The target is a DUF3764 family protein from Ignavibacteriota bacterium.

Target sequence: MITIVFSHGVKDFTEWKKVYDANAEHRAKAGVNVTGLYQSVDDPNMVTIIGNVPSVEDFNNFNSDPELISEMQKAGVTGIPEVKILNKVE

Starting nanobody (VHH) binder, numbered sequentially along its chain: EVQLVESGGGLVQPGGSLRLSCAASGGDSNMNVVGWFRQAPGKEREFVAAINAGGGKTAYADSVKGRFTISADNSKNTAYLQMNSLKPEDTAVYYCAKYSMLYFSDWGQGTLVTVSS

All structures and effects reported here are computed, not measured.

The first mutant changes binder Leu102 to Ile in CDR3 and is predicted to bind as before. Leu102 rests against target Phe6, Phe59, Asn63, Pro81 and Val83, a mostly hydrophobic patch. Ile keeps all of these but Asn63, and binder Met101 gains contact with target Asn60. The two isomers appear to serve about equally well. The starting design remains the reference, the best design so far, on which each mutant is built.

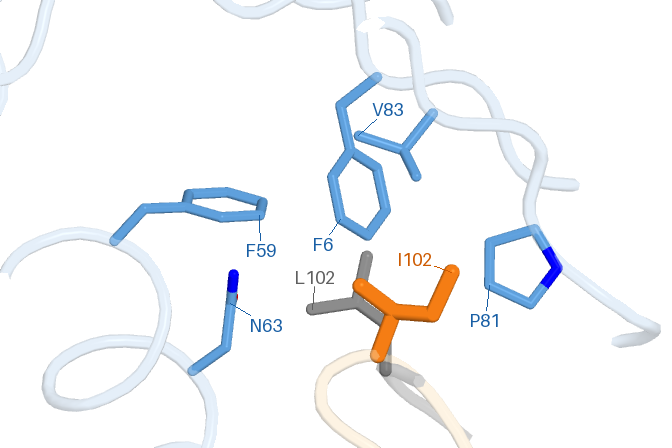
Leu102 to Ile (old side chain gray, new orange) beside target Phe6, Phe59, Asn63, Pro81 and Val83 (blue). Dashes in these pictures mark polar contacts in a single prediction; only those that persist from model to model count as bonds in the text.

The mutant combining Gly55 to Arg and Lys57 to Arg in CDR2 with Ser100 to Glu in CDR3 is predicted to be a stronger binder. Arg55 reaches target Asn61, where Gly had no stable contact. Arg57 preserves the salt bridge to target Asp65 and the packing against Asp65 and Pro66, while neither Ser nor Glu at binder position 100 engages the target consistently. The added contact may explain the gain, but no replacement is tested alone. All three enter the reference.

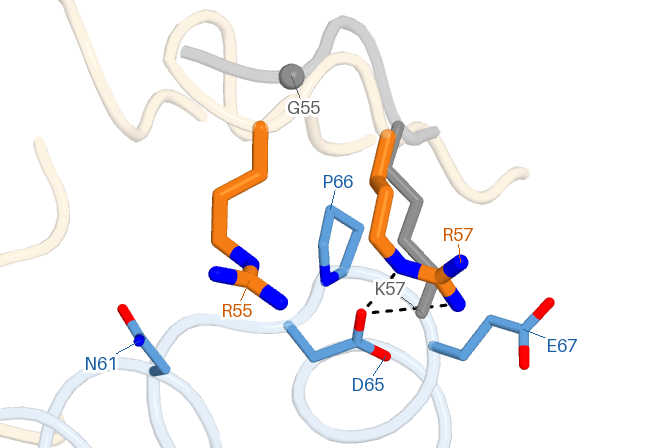
Lys57 to Arg and Gly55 to Arg, with target Asn61, Asp65, Pro66 and Glu67.

In terms of predicted binding, Phe104 to Tyr in CDR3 is a large step backward from the reference. Both rings lie against target Ile69, and the only contact lost is the packing of binder Arg57 on target Asp65. The contacts do not account for so large an effect, although the added hydroxyl may be costly to bury beside a hydrophobic residue. Phe104 is retained.

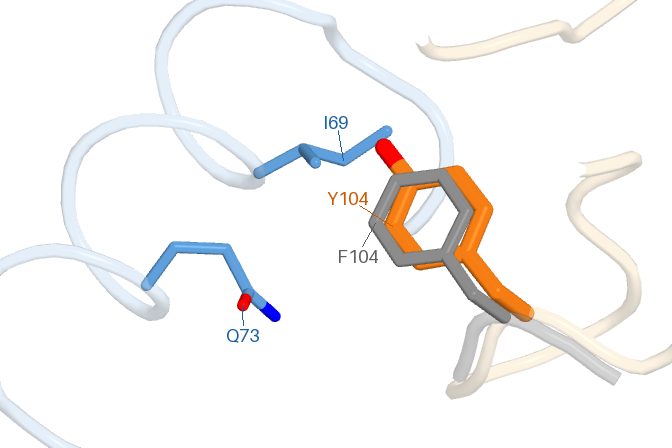
Phe104 to Tyr, with target Ile69 and Gln73.

After Val33 to Phe in CDR1, together with Met101 to Asn and Tyr103 to Arg in CDR3, the binder is expected to bind far more loosely. Phe33 presses against target Ser64, Pro66 and Ile69, where Val only grazes Ser64 and Ile69. Asn101 gives up the faint contacts of Met, and Arg103 keeps target Ile80 but loses Pro81. Elsewhere, binder Asp62 gains a salt bridge to target Lys74, while binder Ala50 and Arg57 stop packing on target Pro66 and Asp65, respectively. Crowding by Phe33 or loss of the ring at 103 could be responsible. The mutant is discarded.

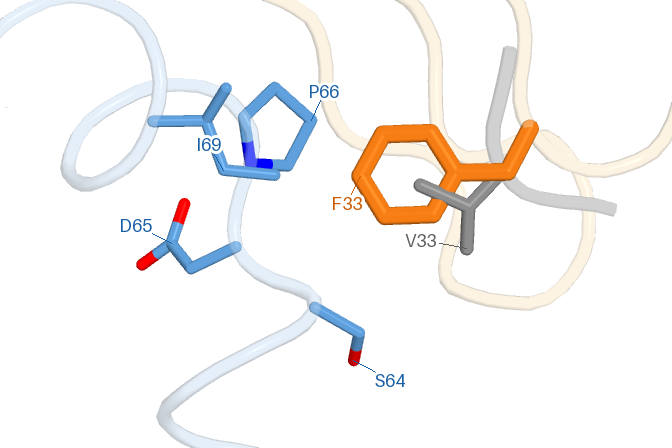
Val33 to Phe, with target Ser64, Asp65, Pro66 and Ile69.

The mutant carrying Thr58 to Glu in CDR2, with Tyr99 to Asn and Leu102 to Ala in CDR3, is a much weaker binder in the prediction. Binder position 58 stays marginal. Tyr99 hydrogen bonds to the backbone of target Asn63 and packs against Asn63, Ser64 and Ile69, all of which Asn only brushes. Ala102 gains a backbone hydrogen bond to target Asn63 but loses Phe6, Pro81 and Val83, and binder Asn52 loses its bond to the target Ser64 backbone. Shrinking two large side chains probably leaves the interface underfilled. The reference is unchanged.

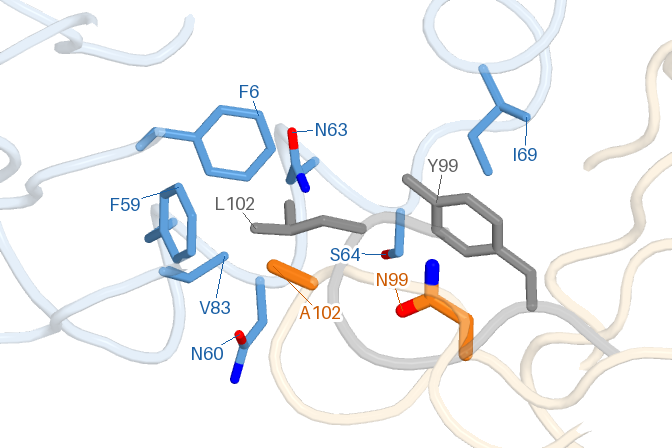
Leu102 to Ala and Tyr99 to Asn, with target Phe6, Phe59, Asn60, Asn63, Ser64, Ile69 and Val83.

For modelled binding, Phe104 to Ser is a major setback. Ser makes no lasting contact with target Ile69. The losses spread to binder Asn52, Arg57 and Leu102, which give up the backbone bond to target Ser64, the packing on Asp65 and the packing on Phe6, respectively. Since Tyr also fares poorly, this position appears to need a side chain that is both large and nonpolar. Phe104 stays.

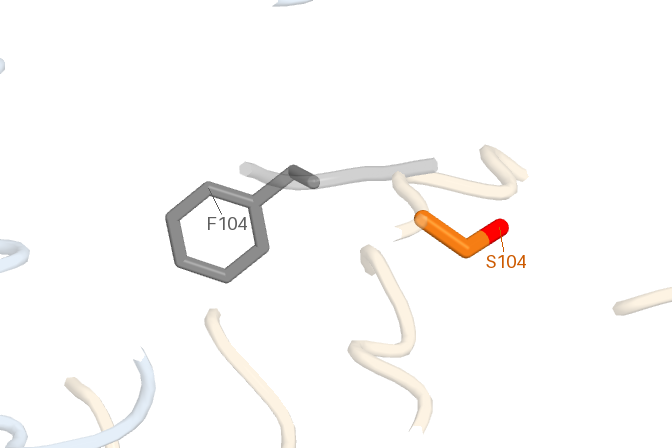
Phe104 to Ser, with the old binder laid onto the new pose and no target residue near enough to draw.

With Arg55 to Leu, Tyr99 to Ile and Tyr103 to His, the binder is predicted to bind more loosely. Leu55 still meets target Asn61, and His103 keeps target Ile80 and Pro81 while adding a hydrogen bond to the Gly79 backbone. Ile99, however, retains only target Ile69 and cannot form the hydrogen bond that Tyr makes to Asn63. Binder Leu102 shifts from target Phe59 and Asn63 toward Leu68, Ile69 and Met72. The loss of Tyr99 is a plausible cause, though it is not isolated. None of the replacements is kept.

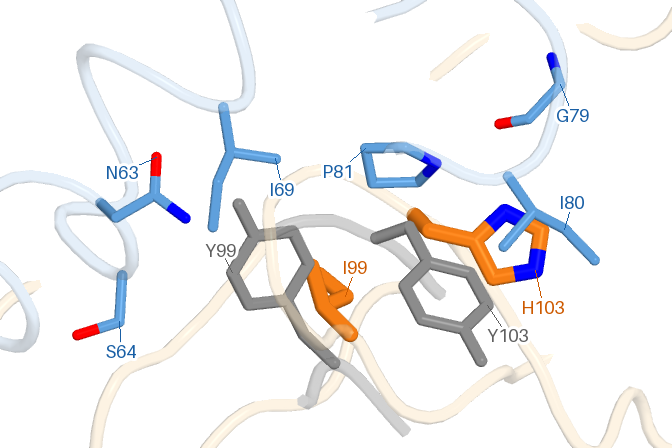
Tyr103 to His and Tyr99 to Ile, with target Asn63, Ser64, Ile69, Gly79, Ile80 and Pro81.

As a variant of the reference, Ala50 to Val in CDR2 is expected to be an equally effective binder. Val keeps the contact with target Pro66 and extends to Ile69, so there seems to be room for a slightly larger side chain. Binder Arg57 again stops packing on target Asp65, which suggests that this contact alone does not explain the earlier declines. Ala50 remains.

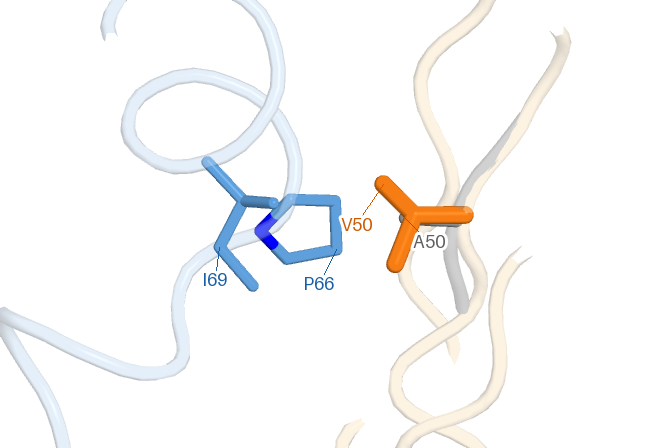
Ala50 to Val, with target Pro66 and Ile69.

In predicted binding, the combination of Asn52 to Ile, Arg55 to Ser and Tyr99 to Thr falls far behind the reference. The mutant cannot be placed reliably on the target, so its contacts are unknown. In the reference, CDR2 residue Asn52 hydrogen bonds to both the side chain and backbone of target Ser64 and lies against Pro66. Ile cannot make those bonds, and Ser55 and Thr99 are much shorter than the residues that reach target Asn61 and Asn63. Removing these anchors together may unseat the binder. The mutant is set aside.

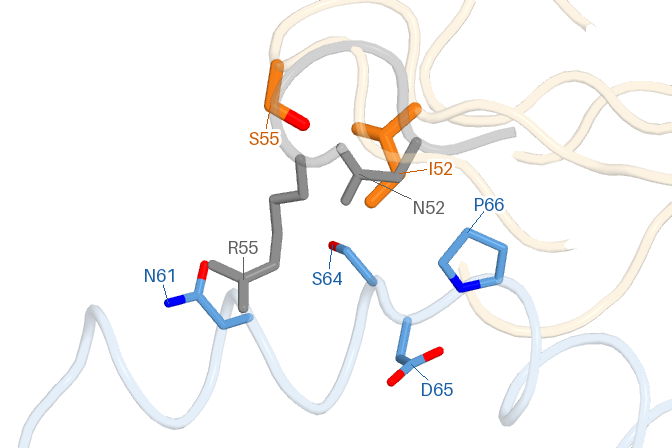
Asn52 to Ile and Arg55 to Ser, with target Asn61, Ser64, Asp65 and Pro66.

After Leu102 to Tyr, the binder is predicted to bind more tightly. Tyr meets the same target residues as Leu: Phe6, Phe59, Asn63, Pro81 and Val83. The gain therefore may come from a better fit, with an aromatic ring filling the space beside the two target phenylalanines more completely than Leu or Ile. This mutant becomes the reference.

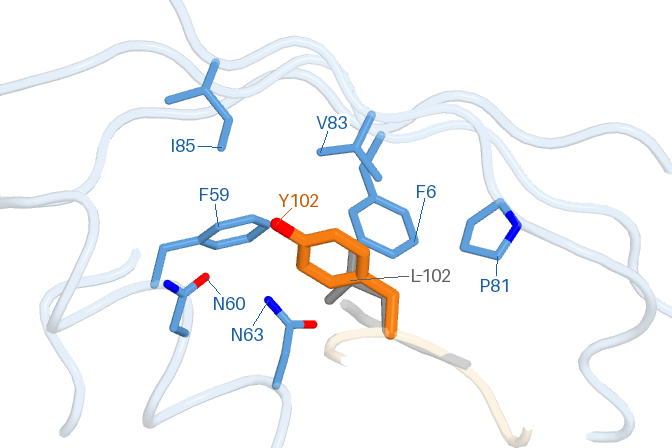
Leu102 to Tyr, with target Phe6, Phe59, Asn60, Asn63, Pro81, Val83 and Ile85.

The Ile51 to Leu mutant, altered in CDR2, is predicted to be as effective a binder as the reference. Either residue only skims target Pro66, so the exchange of isomers leaves the interface essentially intact. Ile51 is retained.

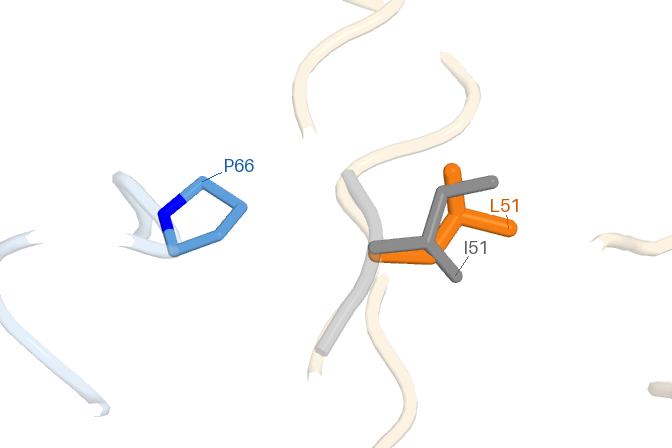
Ile51 to Leu, with target Pro66.

Phe104 to Tyr, now in the presence of binder Tyr102, is a large step backward in predicted binding. The ring still contacts target Ile69, and no other contact changes to explain the decline. The same result in two backgrounds supports the inference that a hydroxyl is poorly accommodated here. Phe104 again stays.

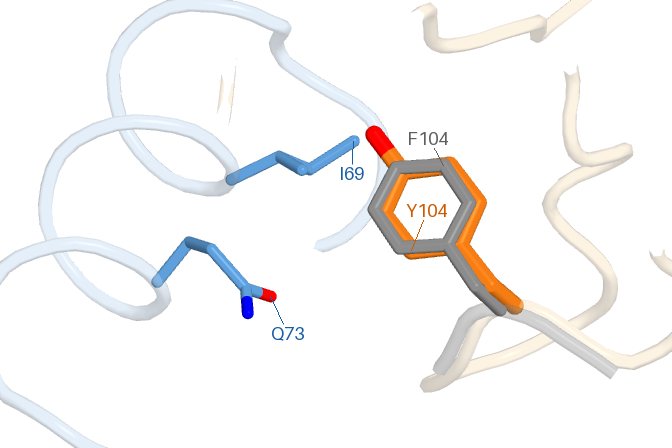
Phe104 to Tyr, with target Ile69 and Gln73.

After Gly56 to Asp in CDR2, the binder is expected to bind as before. Neither residue holds a contact with the target, so the added negative charge probably faces solvent, even though it sits between binder Arg55 and Arg57. The replacement is not adopted.

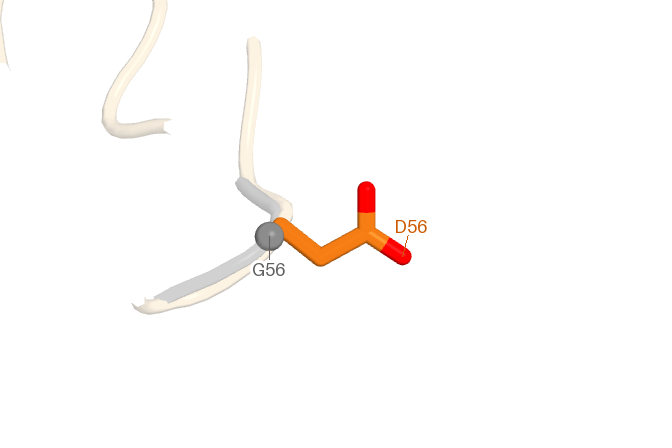
Gly56 to Asp, with no target residue near enough to draw.

The Ser29 to Ala mutant, altered in CDR1, is an equally effective binder in the prediction. This position lies outside the interface with either side chain, and its hydroxyl appears dispensable. The reference keeps Ser29.

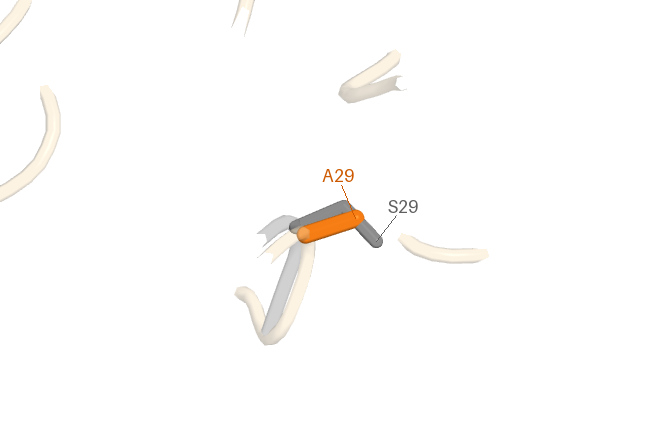
Ser29 to Ala, with no target residue within drawing range.

In terms of expected binding, Arg57 to Glu with Tyr102 to Trp and Tyr103 to Trp is a step backward. Glu57 still touches target Pro66 but exchanges the salt bridge for a like charge close to target Asp65. Trp102 trades target Pro81 for Ile85 and adds a hydrogen bond to Asn60, while Trp103 keeps target Ile80 and Pro81. Charge repulsion is the most evident explanation, although the bulkier rings may contribute. The mutant is not carried forward.

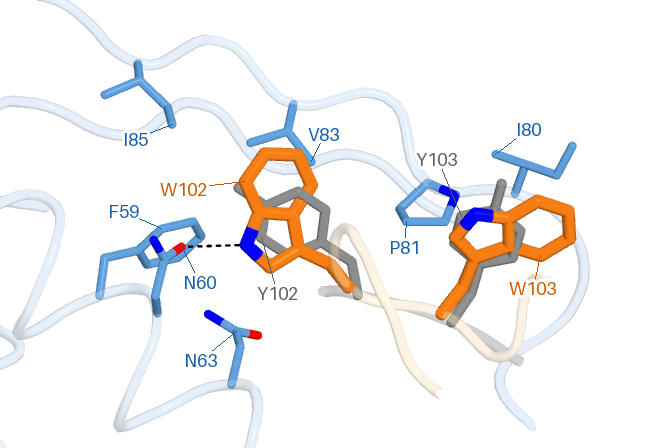
Tyr102 to Trp and Tyr103 to Trp, with target Phe59, Asn60, Asn63, Ile80, Pro81, Val83 and Ile85.

After Met101 to Asn alone, the binder is expected to bind more tightly. Met packs against target Asn60 in the reference, whereas Asn only grazes target Pro81. Its neighbours gain hydrogen bonds, from binder Tyr99 to target Asn63 and from binder Tyr102 to target Asn60. The smaller residue may let CDR3 settle so that both tyrosines find polar partners. The result also suggests that the earlier mutant containing Asn101 suffered from Phe33, Arg103 or both, although its background differed. Asn101 enters the reference.

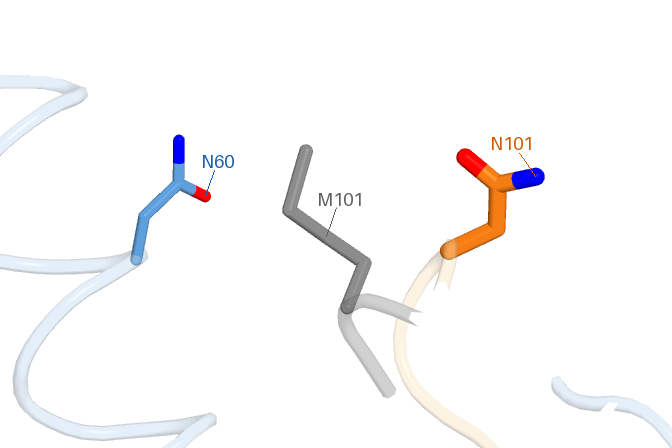
Met101 to Asn, with target Asn60.

As a variant of this reference, Tyr102 to Leu is predicted to be a weaker binder. Leu keeps target Phe6, Phe59, Asn63 and Val83 but cannot hydrogen bond to Asn60. Binder Tyr99 also loses its packing and side-chain hydrogen bond with target Asn63. Tyr102 thus appears both to fill the patch and to support the adjacent polar contacts, and it is retained.

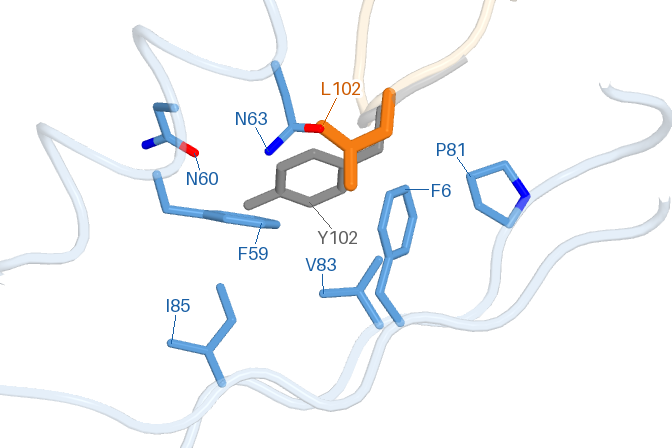
Tyr102 to Leu, with target Phe6, Phe59, Asn60, Asn63, Pro81, Val83 and Ile85.

The best design overall carries Gly55 to Arg, Lys57 to Arg, Ser100 to Glu, Met101 to Asn and Leu102 to Tyr. It is predicted to bind far better than the starting design, and its interface is modelled with confidence.

Final sequence: EVQLVESGGGLVQPGGSLRLSCAASGGDSNMNVVGWFRQAPGKEREFVAAINAGRGRTAYADSVKGRFTISADNSKNTAYLQMNSLKPEDTAVYYCAKYENYYFSDWGQGTLVTVSS

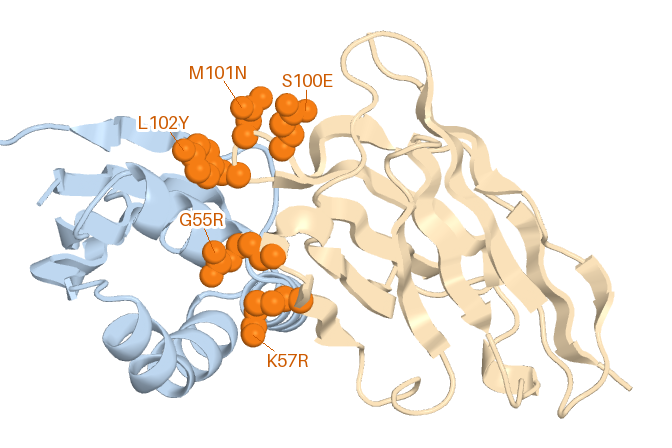
The final complex, with the target pale blue, the binder pale orange and side chains that differ from the start as orange spheres.

Against this target, the predictions favor an aromatic CDR3. Binder Tyr102 covers target Phe6, Phe59 and Val83 and hydrogen bonds to Asn60, helped by Asn rather than Met at binder position 101. Binder Phe104 supplies a nonpolar ring for target Ile69, and binder Tyr103 covers target Ile80 and Pro81. Binder Tyr99 provides the reach and hydroxyl to bond with target Asn63, although it and Tyr103 are replaced only in combination with other residues.

In CDR2, the favored arrangement is a hydrogen-bonding Asn52 at target Ser64, Arg55 against target Asn61, a positive residue at 57 opposite target Asp65, and small residues at 50 and 59 against target Pro66. The untested framework contacts persist: binder Phe37 and Phe47 at target Gln73, and binder Glu44 paired with target Lys11. Binder positions 29, 51 and 56 tolerate the replacements tried. The predictions argue most clearly against Tyr or Ser at binder position 104. On the less direct evidence of combined replacements, they also disfavor a negative charge at 57, smaller residues at 99, Ala at 102, a nonpolar residue at 52, and Phe at 33 together with Arg at 103.